# A nanobody against a Fulvivirga CHRD domain-containing protein

The nanobody covers a mostly polar surface on its target, a CHRD domain-containing protein from Fulvivirga, represented here by what may be a single domain. An acidic loop lies beside a patch of strand and loop residues that includes histidines, a proline and a leucine. All structures and outcomes here come from computation, not laboratory measurement.

Target sequence: MKKLLLIVSLIWITSCNEEEEVSDYTGNQVTYDLIQSSDFPIQGTATFRERRDSNIELLIELTGTEGEIEHPAHLHYGDVSTSDAEVAKLLLPVRGTSGKSVTIFNRLNDETLITYNDMLTFDGHIKVHLDGGANKSTILASGNIGSAYTKNPSTGRKDVSDCKME

Starting nanobody: EVQLVESGGGVVQPGGSLRLSCAASGSISSIDIMAWYRQAPGKQRELVALINTAGRIRSADSVKGRFTISRVNAKDTVYLQMNSLRPEDTALYYCYMKILGWDYEEKYWGQGTLVTVSS

Co-folded model of the target and the binder:
């Protein structure tokens, strides 16, 4: 039984899922897909976690990013197909080297207070852009969240990225 | 460096009025959000009123009909007209300004101006 040590290691990994102390998180979370929205093979997820301090933690995780570039990320109002959708919240950029961004917040751009529970029914979508300069109209990944997701859980890459400018 | 300078606080009797003002100093981009927050002793800081570049206003329910926020973009200045003041309006009032760029934001707070409503 030469592979019992690997199974024991997996058991220890599951033990790491236990909440040993007062966690910064309530345990509530939801994950949405971010769909490849350009010819770049970049896609991933957006995960909202509820924190005990009443903040939302938004983790964006993309595969296929690379290099020392920062990819701007925005939360928008409305369905991902909406032209010129207003930005609800500036998110921290996705670093090319890690493919990750973590934004902790409890207010939208207009100072509206927002909770994790509010996000579950938020009518909006996320976009990650190639950069903030000449290529800002290129959307790498995008997807509906909240109530926009419930109404339209899937949008094809070409339905979103090729139509969005500015 | 940008600094916000509040003025207009003071002591006033119930039913009285005060006008707060706050100006941004220094070279600053167009300001997207101007607001007033307040903090009473032992309480959390709360939004009183907010105004955007287009003049759209949002106010706390506790001050609607009594407080009016306004701004003068050319002077980078925000005002709070406080009428029909009540003892529960006693607080340190903070000026707040936010600039929103494509991929960044900048937030500025004033030092606060004290408003005391007492007989």
């Amino acid at each position: 039984m030469k592979k019992l040590l690997l199974i024991v290691s997996l058991i220890w990994i599951t033990s790491c899922n236990e909440e040993e102390e007062v966690s910064d998180y309530t345990g509530n979370q939801v994950t949405y897909d971010l769909i490849q929205s350009s010819d770049f093979p970049i896609q991933g997820t957006a995960t909202f976690r509820e924190r005990r301090d009443s903040n939302i933690e938004l983790l964006i995780e993309l595969t296929g990013t690379e290099g020392e570039i920062e990819h701007p990320a925005h939360l928008h109002y409305g369905d991902v197909s909406t032209s010129d959708a207003e930005v609800a919240k500036l998110l921290l950029p996705v670093r090319g080297t890690s493919g990750k961004s973590v934004t902790i917040f409890n207010r939208l751009n207009d100072e509206t207070l927002i909770t994790y529970n509010d996000m579950l029914t938020f009518d909006g979508h996320i976009k990650v852009h190639l950069d903030g300069g000449a290529n800002k109209s290129t959307i790498l990944a995008s997807g509906n969240i909240g109530s926009a997701y419930t109404k339209n859980p899937s949008t094809g890459r070409k339905d979103v990225s090729d139509c969005k400018m500015e | 460096e940008v600094q916000l300078v509040e003025s207009g606080g003071g002591v006033v009797q119930p039913g009285g009025s005060l006008r707060l003002s706050c100006a941004a100093s220094g070279s600053i981009s167009s300001i997207d959000i101007m607001a007033w927050y307040r903090q009473a002793p032992g309480k959390q800081r709360e939004l009183v009123a907010l105004i955007n570049t287009a003049g759209r206003i949002r106010s706390a329910d506790s001050v609607k009909g009594r407080f009016t926020i306004s701004r003068v973009n050319a002077k980078d200045t925000v005002y709070l007209q406080m009428n029909s003041l009540r003892p529960e309006d006693t607080a340190l009032y903070y000026c707040y300004m936010k600039i929103l760029g494509w991929d960044y934001e900048e937030k500025y707070w004033g030092q606060g101006t004290l408003v005391t409503v007492s007989s």

Numbering runs sequentially along each chain rather than following an antibody scheme. Every mutation is in the nanobody, and each trial is compared with the reference, the best design so far.

## CDR2, CDR3 and the acidic loop

Trial 1 combines p.Arg58Tyr, p.Leu100Met and p.Glu105Pro. In CDR2, Arg58 hydrogen-bonds to the backbone of target Asp110 and Glu111. In CDR3, Leu100 rests against target Asn109, and Glu105 forms a salt bridge with target Lys89. The modelled interaction gets much weaker, with no reliable pose. Losing the polar links or constraining CDR3 with proline could be responsible.

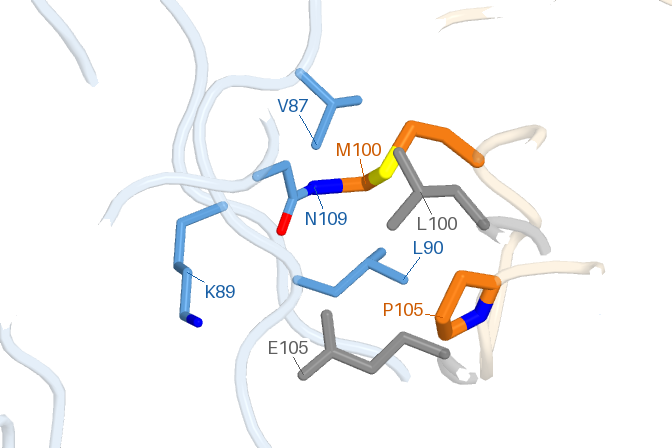
Mutations p.Leu100Met and p.Glu105Pro near target Lys89, Leu90 and Asn109, with old side chains gray, new ones orange and target residues blue. These views use one predicted model apiece and draw its polar contacts as dashes; some don't hold up in repeat predictions, and the text doesn't count them.

Trial 2 makes p.Tyr96Gln, p.Gly101Pro and p.Trp102Arg in CDR3. Tyr96 hydrogen-bonds to target Glu111, Gly101 grazes target Leu90, and Trp102 lies against target Pro72, His74, His129, Gly132 and Lys136. The variant scores far below the reference and cannot be placed confidently. Losing the broad indole face is a plausible cause, though proline may also distort the loop.

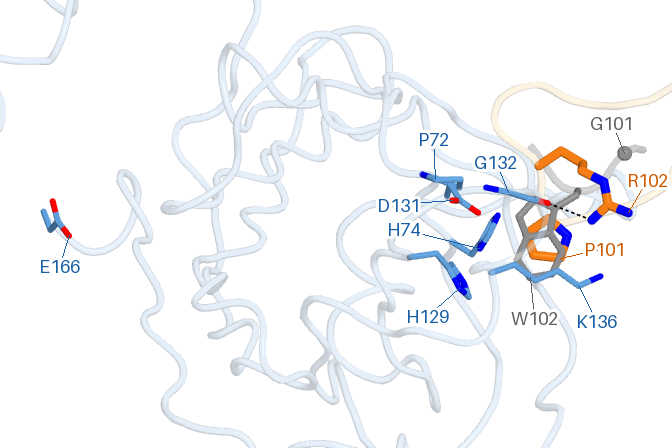
Mutations p.Trp102Arg and p.Gly101Pro with target Pro72, His74, His129 and Lys136.

Trial 3 introduces p.Arg58Lys, p.Tyr96Asn and p.Leu100Thr, at residues that together meet the target from Asn109 to Thr112. This is predicted to destabilize the complex greatly. Lys58 bonds to target Thr112 instead of the loop backbone, Thr100 meets target Leu90, and both Asn96 and framework Tyr37 lack the former hydrogen bonds to target Glu111. The hold on the acidic loop apparently loosens.

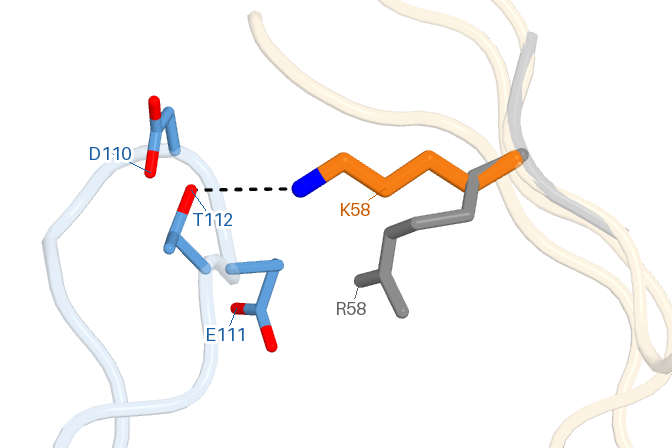
Mutation p.Arg58Lys beside target Asp110, Glu111 and Thr112, with the old binder laid onto the new pose.

Trial 4 tests p.Ile33Thr, p.Leu50Tyr and p.Leu100His. Ile33, in CDR1, skims target residues 109 to 111, while Leu50, in CDR2, leans on target Glu111 and Leu100 on target Asn109. The score falls far below the reference, and the pose is uncertain. Replacing aliphatic groups with polar ones, some of them bulky, may spoil the fit.

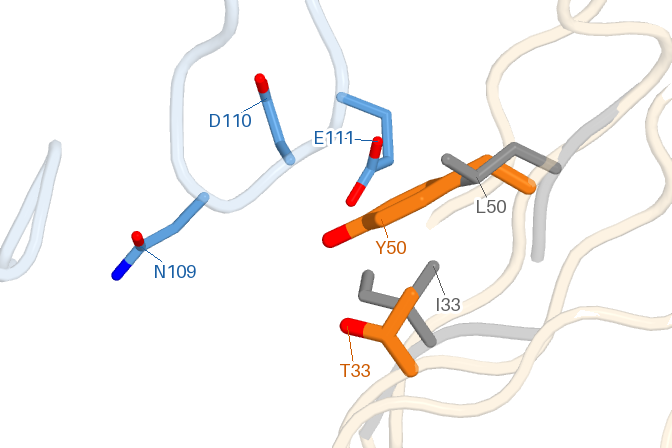
Mutations p.Leu50Tyr and p.Ile33Thr with target Asn109, Asp110 and Glu111.

## CDR1 and the tip of CDR3

Trial 5 brings together p.Ile33Glu, p.Arg58Trp and p.Asp103Asn. Ile33 borders the target's acidic loop, Arg58 bonds to its backbone, and Asp103 touches target Pro72. The modelled interaction weakens sharply, leaving no dependable pose. A new carboxylate near target Asp110 and Glu111, combined with loss of the arginine, could be electrostatically unfavorable.

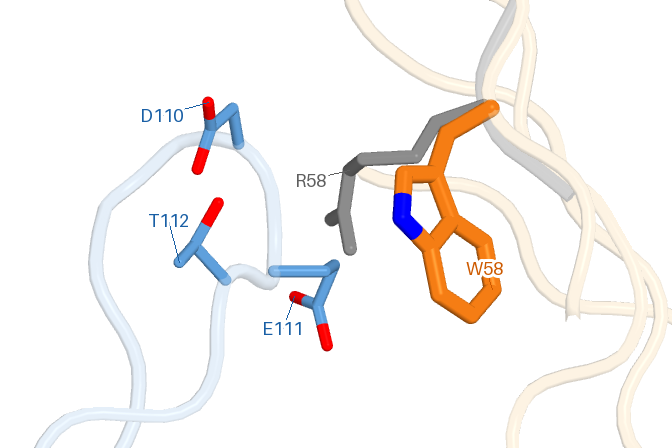
Mutation p.Arg58Trp near target Asp110, Glu111 and Thr112, with the variant laid onto the earlier design's pose.

In trial 6, p.Leu100Arg, p.Gly101Asp and p.Asp103Glu alter residues next to target Asn109, Leu90 and Pro72, respectively. The prediction is a large destabilization with no settled orientation. The new charges on this turn may be hard to accommodate near the target leucine.

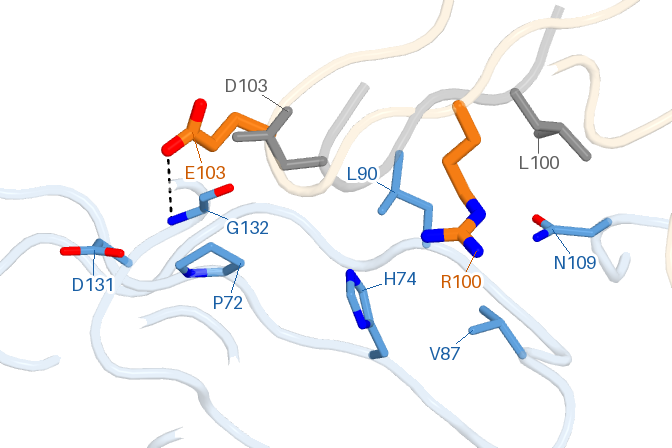
Mutations p.Asp103Glu and p.Leu100Arg with target Pro72, His74, Leu90 and Asn109.

Trial 7 pairs p.Ile33Arg, at the edge of the acidic loop, with p.Trp102His, which replaces the indole lying against target His74 and His129. The pair scores far below the reference and yields no trustworthy pose. Histidine probably covers too little of the patch, although Arg33 may also crowd the loop.

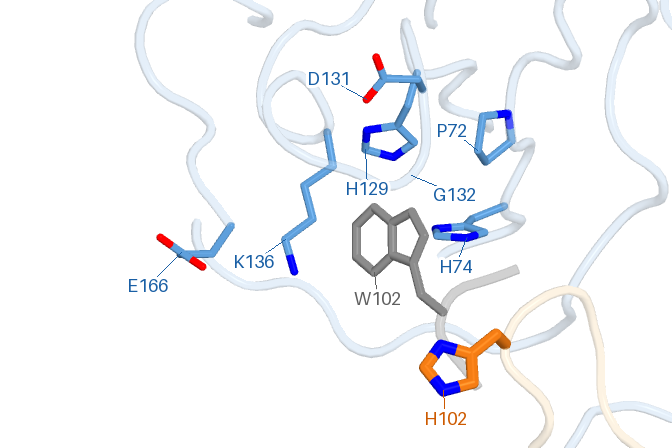
Mutation p.Trp102His among target Pro72, His74, His129 and Lys136, with the variant laid onto the earlier design's pose.

Trial 8 applies p.Ile33Thr and p.Leu100Ile, both at residues adjoining target Asn109. The modelled interaction becomes much weaker. Ile100 keeps that contact, and Thr33 only brushes the same asparagine. Tyr37 loses its hydrogen bond to target Glu111, and Arg58 comes near the like charge of target Arg107. These small shifts do not clearly explain so large a drop.

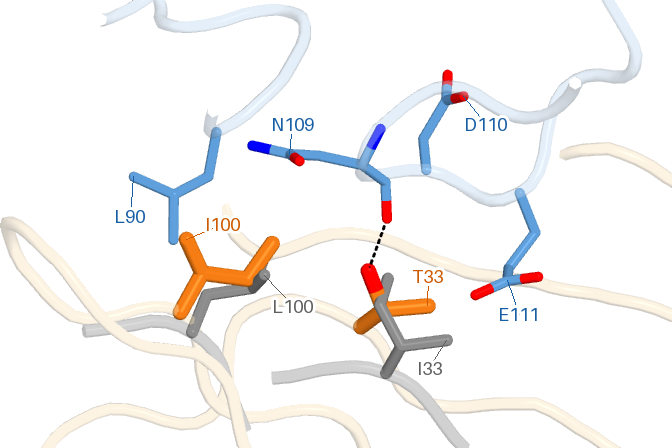
Mutations p.Leu100Ile and p.Ile33Thr with target Leu90, Asn109, Asp110 and Glu111.

## The rim and the centre of the interface

Trial 9 makes p.Asp32Ala in CDR1 and p.Thr53Lys and p.Arg56Asn in CDR2, none of which replaces a persistent target contact. The set is predicted to stabilize the complex and becomes the reference. The new side chains also stay clear, but Ile33 now meets target Asp110 and Trp102 reaches target Asp131. The benefit seems indirect, perhaps from altered loop shape or less negative charge near the acidic loop.

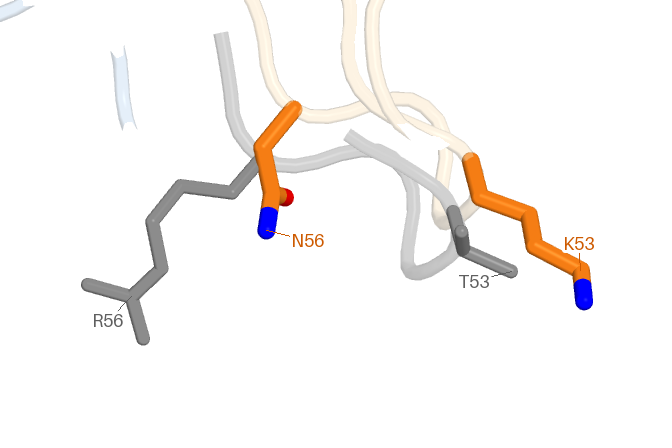
Mutations p.Arg56Asn and p.Thr53Lys, with no target residue close enough to draw.

Trial 10 tries p.Leu50Glu, p.Leu100Phe and p.Asp103Asn, whose original residues touch target Glu111, Asn109 and Pro72, respectively. The result scores far below the new reference, with its placement unresolved. Repulsion between Glu50 and target Glu111 is a likely contributor, and the phenyl ring may fit poorly.

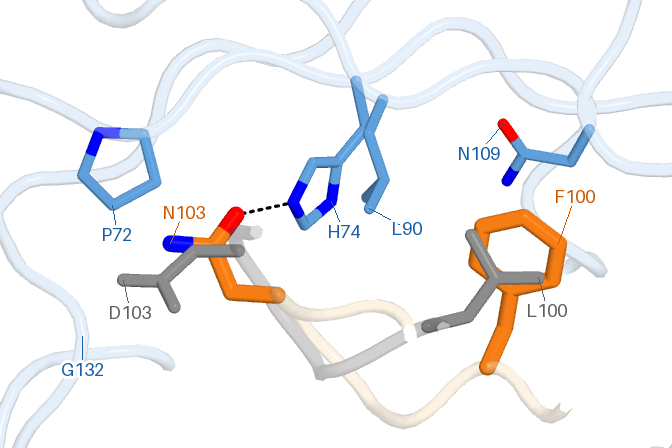
Mutations p.Asp103Asn and p.Leu100Phe with target Pro72, His74, Leu90 and Asn109.

Trial 11 combines p.Tyr96His, p.Lys98Asn and p.Leu100Ile. Tyr96 hydrogen-bonds to target Glu111, while Lys98 forms a salt bridge with it and bonds to the backbone of target Asn109, the residue Leu100 touches. A much weaker interaction is predicted, without a credible pose. Asparagine lacks lysine's reach and charge, which probably leaves the glutamate poorly paired.

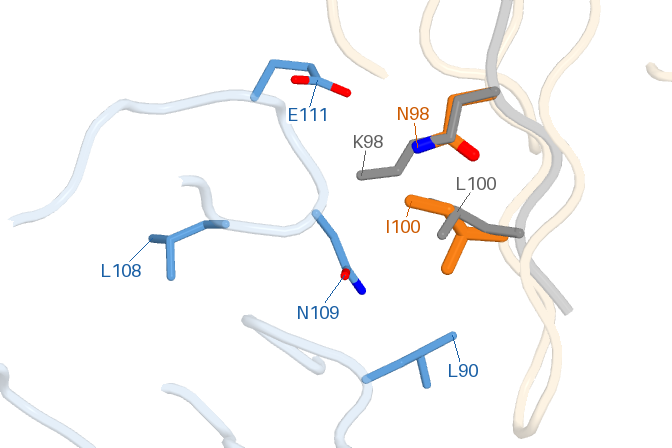
Mutations p.Leu100Ile and p.Lys98Asn with target Leu90, Leu108, Asn109 and Glu111.

Trial 12 joins p.Ile33Ala, trimming a residue against target Asp110 and Glu111, to p.Trp102Arg on the histidine patch. The variant scores below the reference, and the nanobody shifts. Ala33 still touches target Glu111. Arg102 leaves the histidines for a salt bridge with target Asp162, close to the like-charged target Lys136. That ion pair seems a poor substitute for aromatic packing.

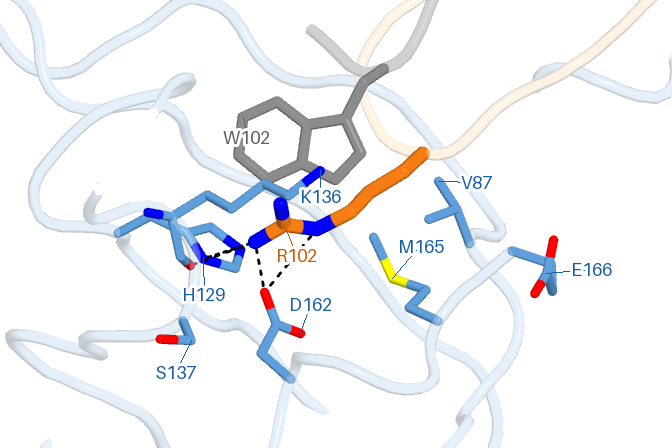
Mutation p.Trp102Arg with target His129, Lys136 and Asp162.

## The loops around target Leu90 and Asn109

Trial 13 introduces p.Ala32Gln, p.Ile33Ala and p.Leu100Ile. Ala32 has no lasting contact, Ile33 lies against target Asp110 and Glu111, and Leu100 against target Asn109. The modelled interaction gets stronger, and all three mutations carry forward. Gln32 reaches target Asn109, Ala33 keeps target Glu111, and Ile100 spans target Leu90 and Asn109. Binder Asn52 and Arg58 gain target Asp110 and Leu113, respectively, although Tyr37 loses its contacts.

The smaller residue 33 may let the loops reseat. Since Ala33 and Ile100 both appeared in lower-scoring variants, their effects seem to depend on their companions, and suspicion in trial 12 falls mainly on Arg102.

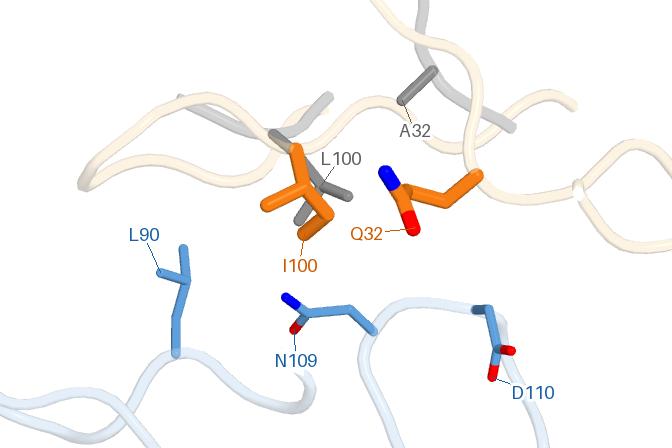
Mutations p.Leu100Ile and p.Ala32Gln with target Leu90, Asn109 and Asp110.

Trial 14 makes p.Ala54Asn, at a CDR2 residue with no stable contact, and p.Tyr104Ser, at a CDR3 residue that grazes target Leu90. The pair scores above the reference and replaces it. Both new residues touch the target only lightly, but Asn52 now bonds to the backbone of target Asp110, and Lys53 rests against that aspartate. Closer seating of CDR2 may outweigh the loss of Tyr96's hydrogen bond to target Glu111.

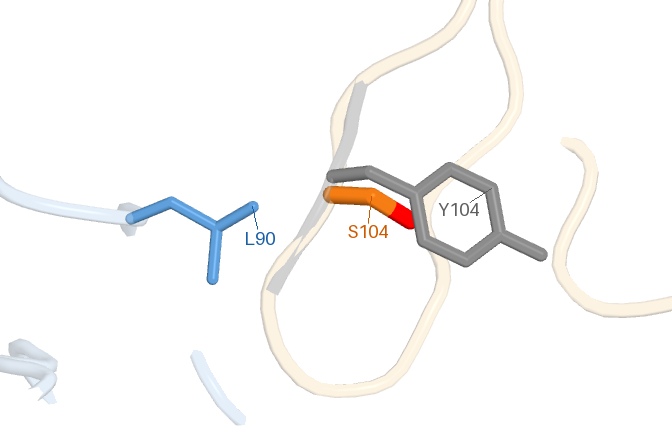
Mutation p.Tyr104Ser beside target Leu90.

Trial 15 tests p.Ala33Arg, p.Ile100Gln and p.Ser104Ile. Ala33 touches target Glu111, Ile100 spans target Leu90 and Asn109, and Ser104 skims that leucine. The complex is predicted to be strongly destabilized. Arg33 gains a salt bridge to target Glu111 and Gln100 a hydrogen bond to target Asn109, while Ile104 remains marginal. However, Gln100 leaves target Leu90, Leu50 loses target Glu111, and Asn52 loses target Asp110. The new polar links apparently cost too much packing.

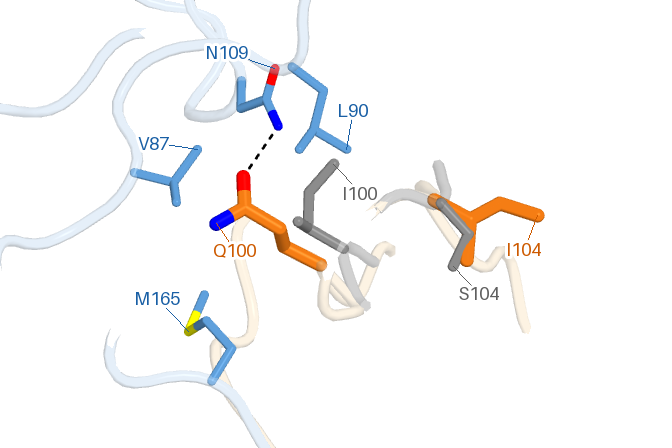
Mutations p.Ile100Gln and p.Ser104Ile with target Val87, Leu90 and Asn109.

Trial 16 applies p.Leu50Phe, p.Ile100Tyr and p.Ser104Arg. Leu50 lies against target Glu111, Ile100 against target Leu90 and Asn109, and Ser104 just beside that leucine. The modelled interaction gets far weaker. Phe50 retains target Glu111 and Tyr96 bonds to it again, but Tyr100 holds only target Leu90, which Arg104 scarcely reaches. Ala33, Asn52 and Arg58 each lose a contact with the acidic loop, suggesting that the larger rings push it away.

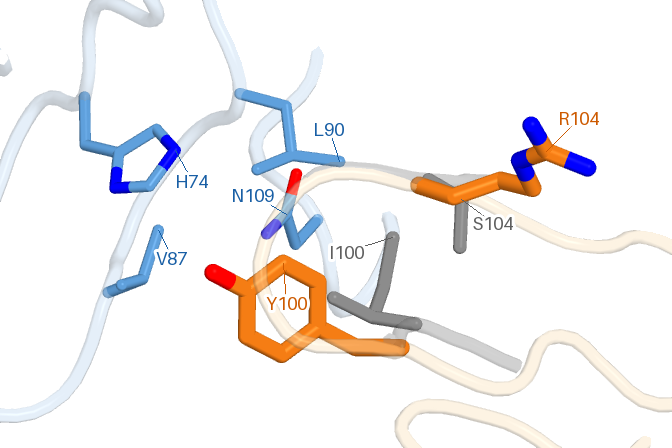
Mutations p.Ile100Tyr and p.Ser104Arg with target His74, Val87, Leu90 and Asn109.

## The whole interface

The best design comes from trial 14 and scores far above the start, with a confidently predicted interface. It carries p.Asp32Gln, p.Ile33Ala, p.Thr53Lys, p.Ala54Asn, p.Arg56Asn, p.Leu100Ile and p.Tyr104Ser.

Final nanobody: EVQLVESGGGVVQPGGSLRLSCAASGSISSIQAMAWYRQAPGKQRELVALINKNGNIRSADSVKGRFTISRVNAKDTVYLQMNSLRPEDTALYYCYMKIIGWDSEEKYWGQGTLVTVSS

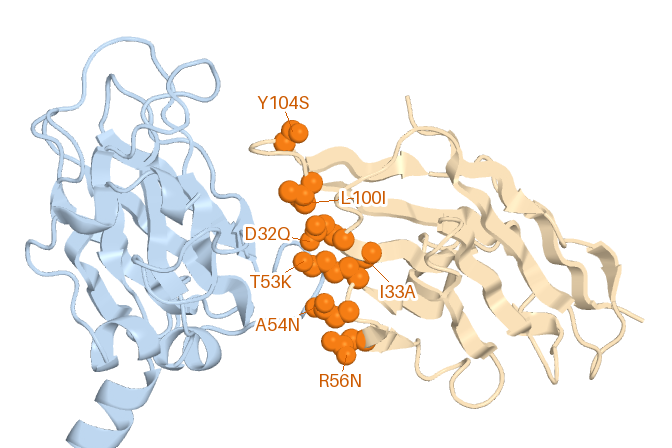
The final complex, with the target pale blue, the binder pale orange and side chains that differ from the start as orange spheres.

No mutation was tested alone, so preferences at individual positions are inferences. The predictions favor a binder that holds two neighboring sites. The target's histidine patch suits a broad aromatic, Trp102, with Asp103 alongside touching target Pro72 and hydrogen-bonding to target His74.

At the acidic loop, they favor Lys98 paired with target Glu111, Arg58 and Asn52 bonding to the backbone, and aliphatic Leu50 and small Ala33 against the glutamate. Branched, nonpolar Ile100 spans target Leu90 and Asn109. At the rim, Gln32 meets target Asn109, and Lys53 forms a salt bridge with target Glu86.

The predictions argue against replacing Trp102, Lys98 or Arg58, adding acids near the acidic loop, or putting aromatic or polar groups at positions 50 and 100. They favor adjusting the rim while preserving the central packing, even where a bulkier residue offers a new salt bridge.